Designing a minibinder against a 4Fe-4S ferredoxin-type domain

A phenylalanine on a loop is the landmark of our site, lying beside a helix that carries a leucine between two arginines. The target is a 4Fe-4S ferredoxin-type domain-containing protein, and the design is a 71-residue minibinder. Every structure and binding effect here is a computed estimate that experiments would have to confirm.

Target sequence: MKYELIYVQEDCSGCLRCQLACSRAYAKCFQPSAARIKIETRGAEYRVAFTEDCVECGFCADNCLFGALTKRPREVAA

Starting binder: GKSEEASKIFDDAGDYAKDQIKKHGKKKEIADAVKKFDKNFFKVVKDGDNDADKVKDIYDDFKDDVEDAVD

Predicted starting complex, target first:
């Protein structure tokens, strides 16, 4: 199942759990640099970016404690 | 193994924080504790010194930080 990932920057705490969870799942290690999601700081705000390797699995949203990242099922094309 | 223990503690910390936010609110204060935990956790696992005692210590400190935040 693929998910649309919805990010609300106002709710993001900058804890980076999404990056840690993603790197664990796909790189088999807790390394934020190996994650397919990146949280970038910009002054008092956080931005999200996804790499080309992202497969829209939704694990990042599953590990977001603060509601900044949520997921919605995508329609699977036939 | 050390990797399995570290992975469990990572997940347990998230679950604990979620439960405490649900019980007490204090979202901002608990977020600060989670950020500290994630930094300390990453340092332990990144450096290859995945001593189960060290990972457990940062988890215990995290729980203390959350308890202080909700007090």
């Amino acid at each position: 199942m693929k998910y649309e990932l919805i990010y609300v920057q106002e709710d993001c705490s900058g804890c980076l759990r999404c990056q840690l969870a993603c790197s664990r799942a796909y790189a088999k290690c807790f390394q934020p640099s190996a994650a397919r999601i990146k949280i970038e700081t910009r002054g008092a705000e956080y931005r999200v970016a996804f790499t080309e390797d992202c497969v829209e699995c939704g694990f990042c949203a599953d590990n977001c404690l603060f509601g900044a990242l949520t997921k919605r099922p995508r329609e699977v094309a036939a | 193994g050390k990797s399995e223990e570290a992975s469990k503690i990572f997940d347990d910390a998230g679950d604990y924080a979620k439960d405490q936010i649900k019980k007490h609110g204090k979202k901002k204060e608990i977020a600060d504790a989670v950020k500290k935990f994630d930094k300390n956790f990453f340092k332990v696992v990144k450096d290859g010194d995945n001593d189960a005692d060290k990972v457990k210590d940062i988890y215990d400190d995290f729980k203390d930080d959350v308890e202080d935040a909700v007090d």

At the start, the binder's first helix lays Phe10 against the target's Leu20 and Phe30, while Ser7 and Asp11 engage target Arg24. Its second helix pairs Asp38 with target Arg17. Each mutant is built on, and compared with, the best design so far, which we call the current lead.

1. We begin with leucine in place of Ala6 and tyrosine in place of Asp38, and the modelled interface improves. Leu6 reaches target Phe30, where alanine had no steady contact. Tyr38 trades the salt bridge to target Arg17 for a hydrogen bond, stays against Leu20 and adds Cys15. Extra buried surface is a plausible reason, though we cannot divide the credit. Both substitutions enter the current lead.

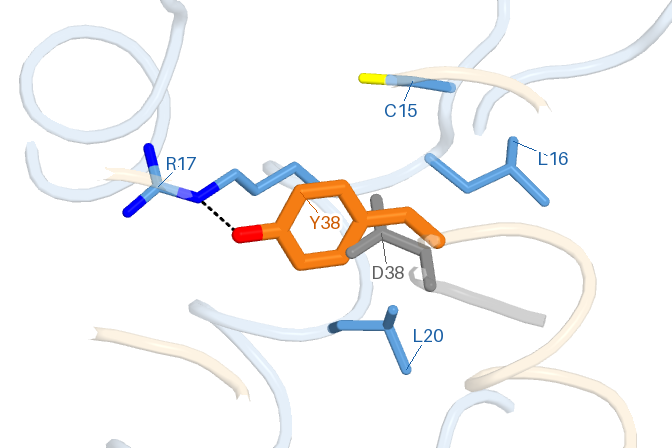
Tyrosine in place of Asp38, with the old side chain gray, the new one orange, and target Cys15, Leu16, Arg17 and Leu20 blue. In every panel, a dashed line is a polar contact in that particular model; a bond that most other predictions lack is treated as absent in the text.

2. Glutamine in place of Ser3 leaves the score about level. Near the start of the first helix, serine has no steady partner, whereas glutamine meets target Cys29 and hydrogen-bonds to the Phe30 backbone. Binder Ser7 loses its backbone hydrogen bond to target Arg24, perhaps cancelling the gain. We keep serine.

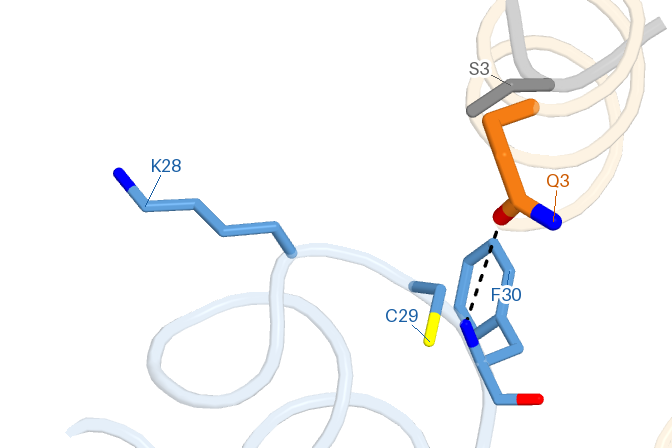
Glutamine in place of Ser3, beside target Lys28, Cys29 and Phe30.

3. Now take tyrosine in place of Phe10, phenylalanine in place of Lys18, alanine in place of Ile21 and asparagine in place of Phe41. This mutant is far inferior by the score, and it cannot be placed reliably on the target. In the current lead, Phe10 and Phe41 both cover target Leu20 and Phe30, so added polarity there may be costly, but no single substitution can be blamed.

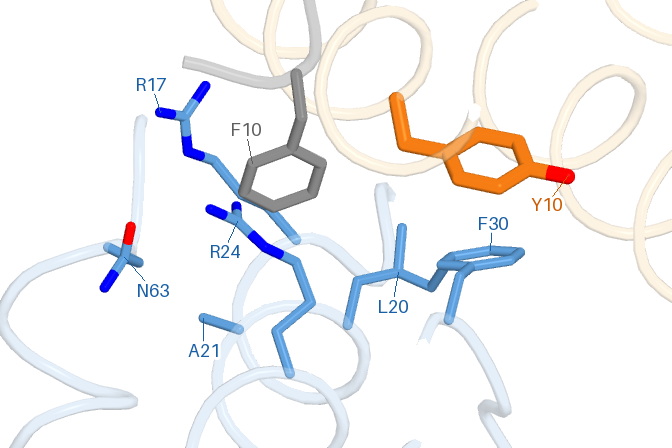
Tyrosine in place of Phe10, with target residues including Leu20, Ala21 and Phe30.

4. Glutamate in place of Asp19 is computed to be roughly neutral. Neither acid at this first-helix position makes lasting contact with the target, and the current lead stands.

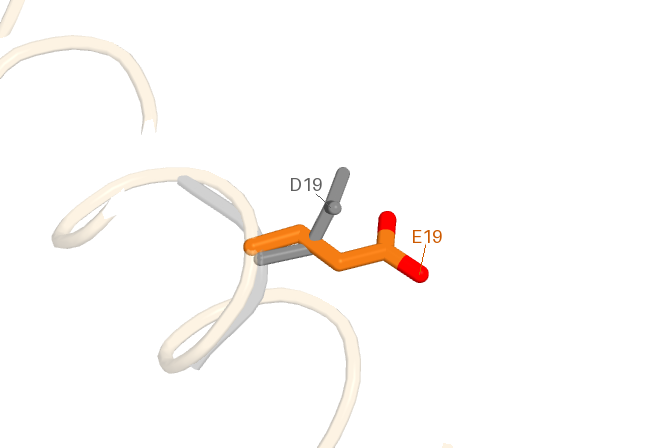
Glutamate in place of Asp19, with no target residue near enough to draw.

5. With glutamate in place of Asp11, predicted affinity is essentially unchanged. The salt bridge to target Arg24 disappears, and the longer side chain only grazes Arg17. That suggests this particular bridge is dispensable, although the substitution is not adopted.

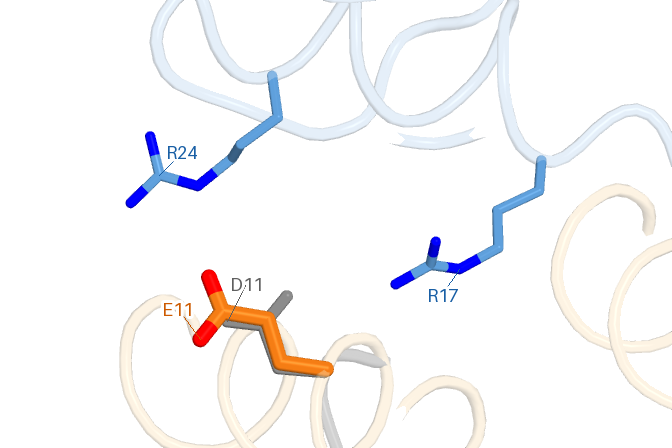
Glutamate in place of Asp11, with target Arg17 and Arg24.

6. Methionine in place of Phe41 is expected to enhance affinity. From the second helix, either side chain rests on target Leu20 and Phe30, and binder Lys39 now reaches target Leu16. Flexible methionine may fit this nonpolar surface more comfortably than a rigid ring. It joins the current lead.

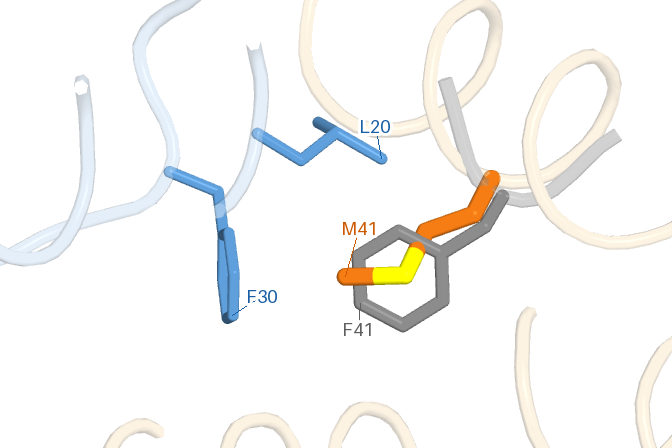
Methionine in place of Phe41, beside target Leu20 and Phe30.

7. On this background, glutamine in place of Ser3 is computed to be unfavorable. It again finds target Cys29 and the Phe30 backbone, and binder Ser7 again loses its backbone bond to target Arg24. The contacts do not explain why a similar trade now carries a cost.

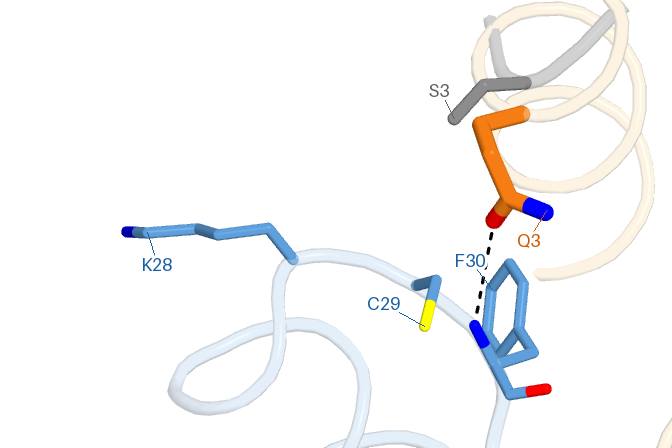
Glutamine in place of Ser3, near target Lys28, Cys29 and Phe30.

8. With tryptophan in place of Phe42, the modelled interface deteriorates. This second-helix position keeps target Leu16, Leu20 and Pro32 and adds Gln19. The larger ring touches more but may fit less well, so phenylalanine stays.

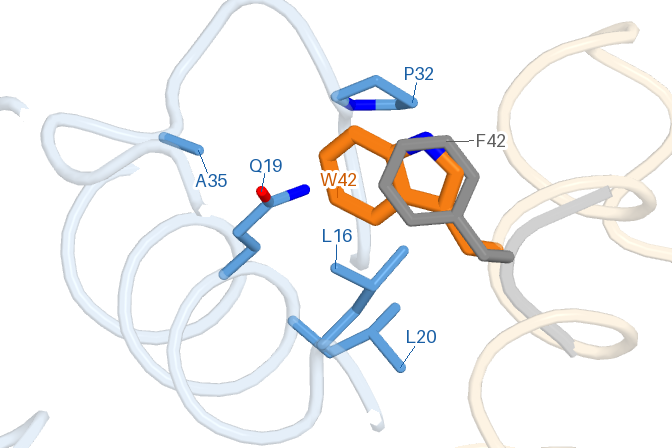
Tryptophan in place of Phe42, among target Leu16, Gln19, Leu20 and Pro32.

9. Aspartate in place of Ser7 is expected to reduce affinity. A salt bridge replaces serine's hydrogen bonds to target Arg24, and binder Lys39 leaves target Leu16. With binder Asp11 one helical turn away, two acids may be competing for the same arginine. The current lead is unchanged.

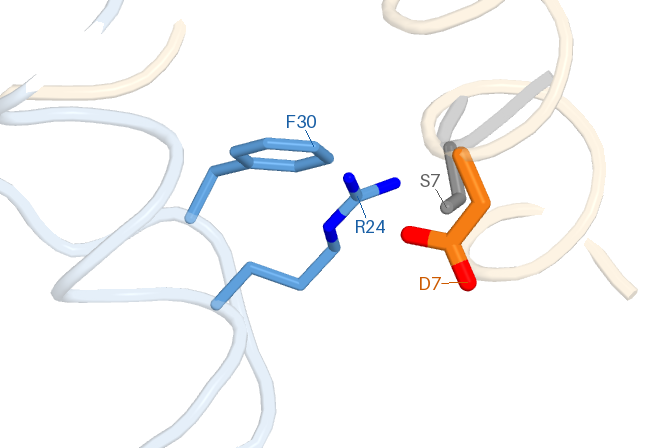
Aspartate in place of Ser7, with target Arg24 and Phe30.

10. Next come glutamine in place of Ser3, aspartate in place of Ser7, tyrosine in place of Asp11 and isoleucine in place of Ala31. Together they are superior by the score. Gln3 lies against target Arg24 and Cys29, Asp7 takes over the Arg24 salt bridge, and Tyr11 brushes target Arg17, Phe59 and Asn63. Ile31, like alanine before it, meets target Phe66. Two of these substitutions were unfavorable alone, so context matters, and removing the neighboring acid may be what accommodates Asp7. All four are carried forward.

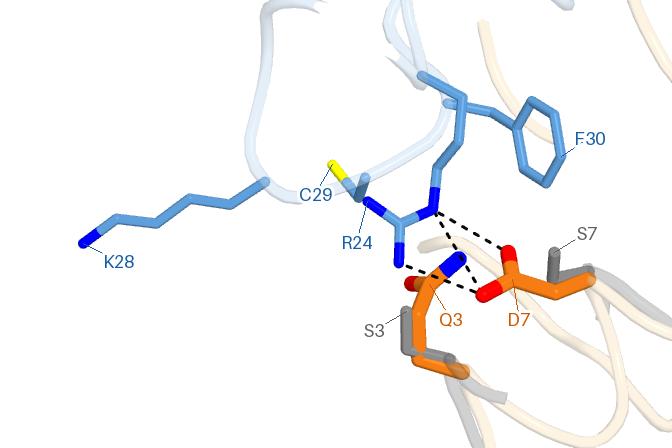
Aspartate in place of Ser7 and glutamine in place of Ser3, with target Arg24, Lys28, Cys29 and Phe30.

11. Leucine in place of Asp7 is computed to be strongly unfavorable, and no dependable bound arrangement emerges. Leucine cannot form the salt bridge, which probably leaves target Arg24 without an acidic partner.

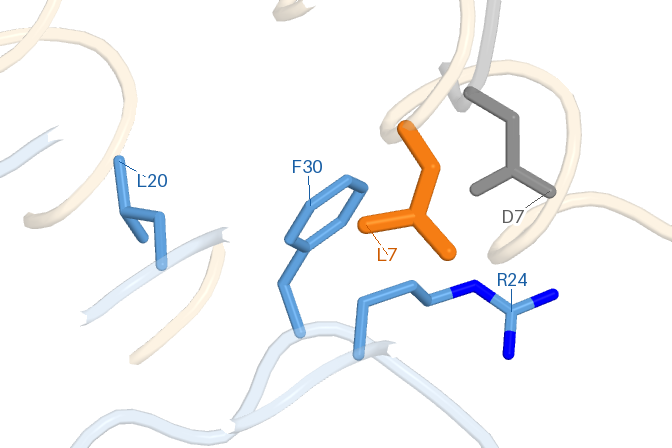
Leucine in place of Asp7, overlaid on the earlier design's pose, with target Leu20, Arg24 and Phe30.

12. Tyrosine in place of Lys35 is inferior by the score. From the second helix, lysine lies along target Ser13 and Cys15 and hydrogen-bonds to Tyr46. The ring adds target Gly14 but gives up that bond, which may explain the decline.

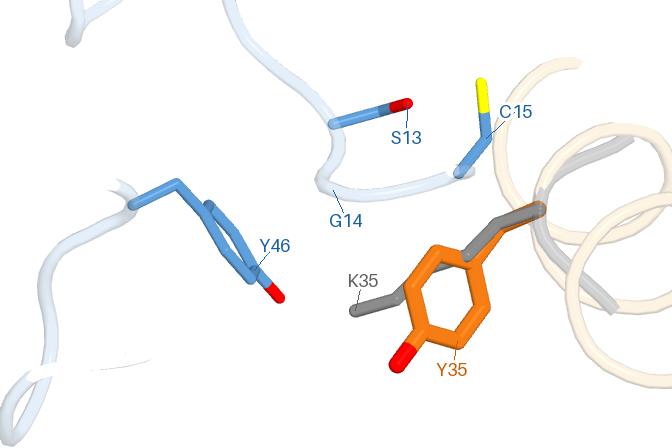
Tyrosine in place of Lys35, near target Ser13, Gly14, Cys15 and Tyr46.

13. Put leucine in place of Val45, and the modelled interface deteriorates sharply. This second-helix position holds on to target Phe30 but loses Pro32. The binder's loop residue Asn50 also parts from target Cys29 and Phe30, giving up a hydrogen bond to the backbone. One extra carbon seems enough to disturb a close fit.

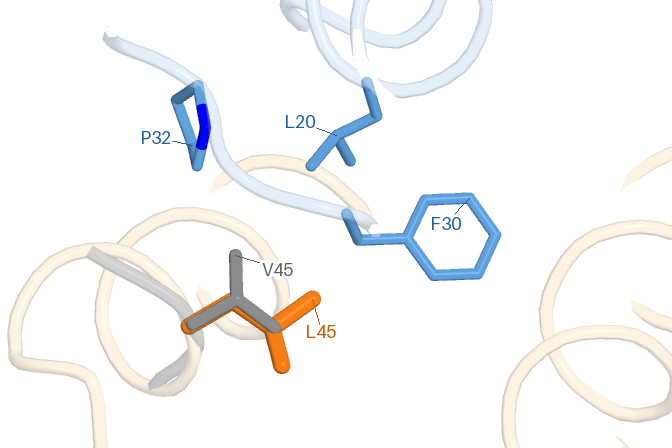
Leucine in place of Val45, beside target Leu20, Phe30 and Pro32.

14. Valine in place of Ile31, with alanine in place of Tyr38, is expected to reduce affinity greatly. Valine still reaches target Phe66, but alanine loses target Arg17 and only skims Cys15 and Leu20. The missing tyrosine is the likelier cause, although the pair is not separated.

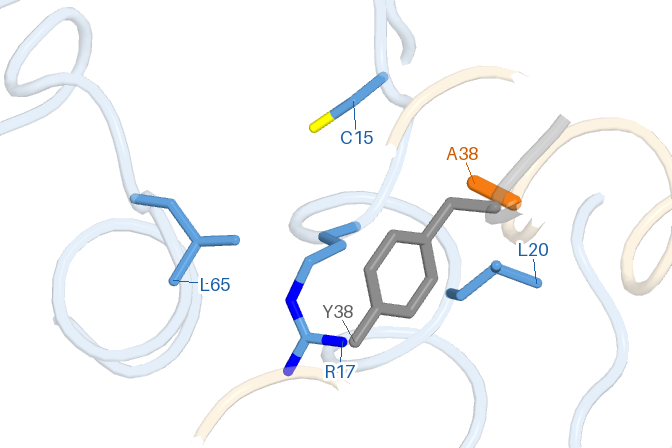
Alanine in place of Tyr38, with target Cys15, Arg17, Leu20 and Leu65.

15. The mutant with glutamate in place of Asp7 and aspartate in place of Tyr11 is far inferior by the score. Glu7 rests against target Arg24 and Phe30, the salt bridge passes to Asp11, and binder Asn50 loses target Cys29 and Phe30. This fits our suspicion about neighboring acids, without proving it.

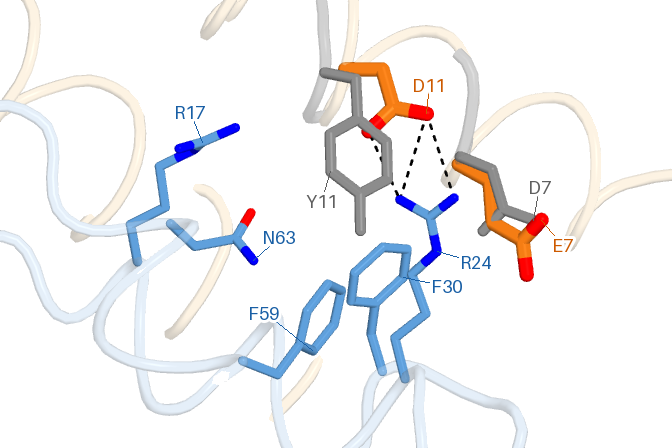
Glutamate in place of Asp7 and aspartate in place of Tyr11, with target residues including Arg17, Arg24 and Phe30.

16. Consider serine in place of Asp7 and aspartate in place of each of Tyr11, Tyr38 and Lys46. The combination is computed to be highly unfavorable. Asp11 and Asp38 restore the original salt bridges to target Arg24 and Arg17, while position 46 still only grazes target Pro32. However, binder Lys35 loses its bond to target Tyr46, and Met41 leaves target Leu20. The restored charge pairs apparently do not make up for what is lost.

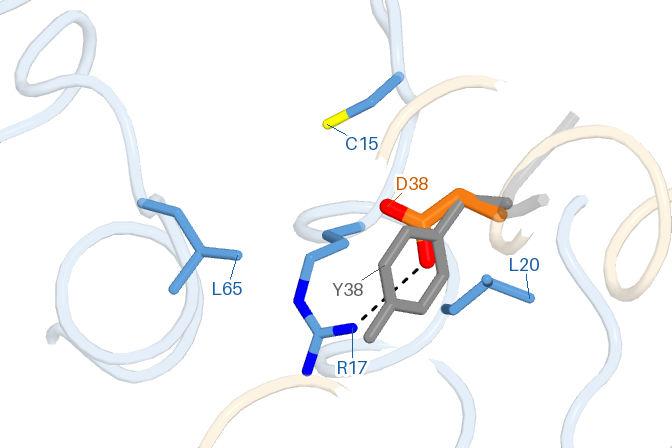
Aspartate in place of Tyr38, near target Cys15, Arg17, Leu20 and Leu65.

17. With phenylalanine in place of Tyr11, methionine in place of Ala17, leucine in place of Lys18 and asparagine in place of Phe42, the modelled interface deteriorates. Along the first helix, Phe11 settles on target Phe59, and Met17 and Leu18 meet target Leu65. Asn42, however, keeps only target Leu20, losing Leu16, Gln19 and Pro32. That loss may outweigh the added packing.

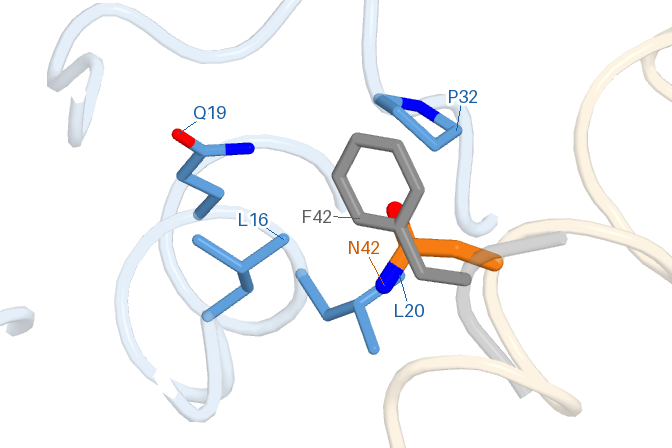
Asparagine in place of Phe42, among target Leu16, Gln19, Leu20 and Pro32.

18. Isoleucine in place of Leu6, leucine in place of Val34 and glutamate in place of both Tyr38 and Phe42 are expected to reduce affinity severely. The binder shifts on the target. Ile6 stays on target Phe30, but position 34 moves from target Phe66 to Arg17. Glu38 retains only target Leu20, and Glu42 sits by target Phe30, Gln31 and Pro32. Replacing two rings with charges over a largely nonpolar patch is a plausible cause.

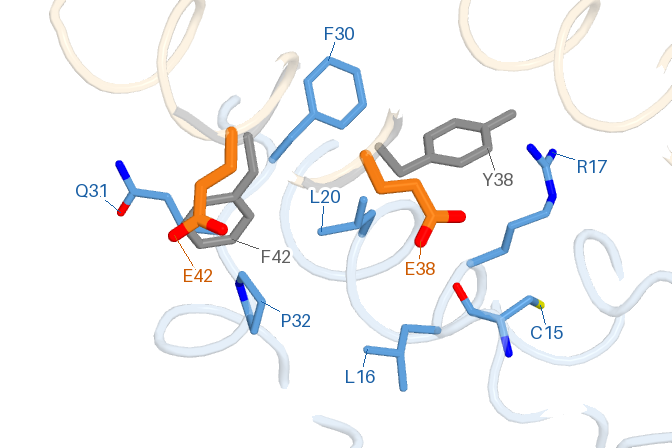
Glutamate in place of Phe42 and Tyr38, with the old binder overlaid on the new pose, near target residues including Arg17, Leu20, Phe30 and Pro32.

The best design overall is therefore mutant 10, which also carries the substitutions of mutants 1 and 6. It is far superior to the start by the score, and its interface is predicted with confidence.

Final binder: GKQEELDKIFYDAGDYAKDQIKKHGKKKEIIDAVKKFYKNMFKVVKDGDNDADKVKDIYDDFKDDVEDAVD

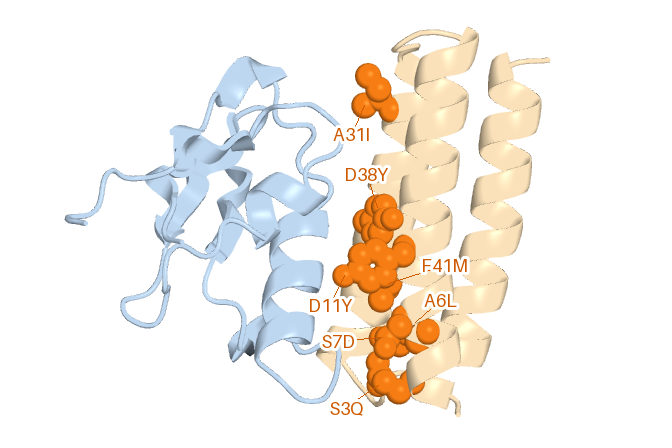
The final complex, with the target pale blue, the binder pale orange and side chains that differ from the start as orange spheres.

So what does this target want? The predictions favor close nonpolar cover for its Leu20, Phe30 and Pro32, supplied by binder Leu6, Phe10, Met41, Phe42 and Val45. Flexible methionine suits position 41, a modest ring position 42, and compact valine position 45. At the edge, binder Ile21, Ile31 and Val34 gather around target Phe66.

Around that core, they favor tyrosine at binder position 38 against target Arg17, aspartate at 7 facing target Arg24 with no second acid at 11, and lysine at 35 reaching target Tyr46, while binder Asn50 keeps its bond to the target's Phe30 backbone. They discourage extra bulk at 42 or 45, leucine at 7, and combinations that replace the rings at 38 or 42 with small or charged side chains.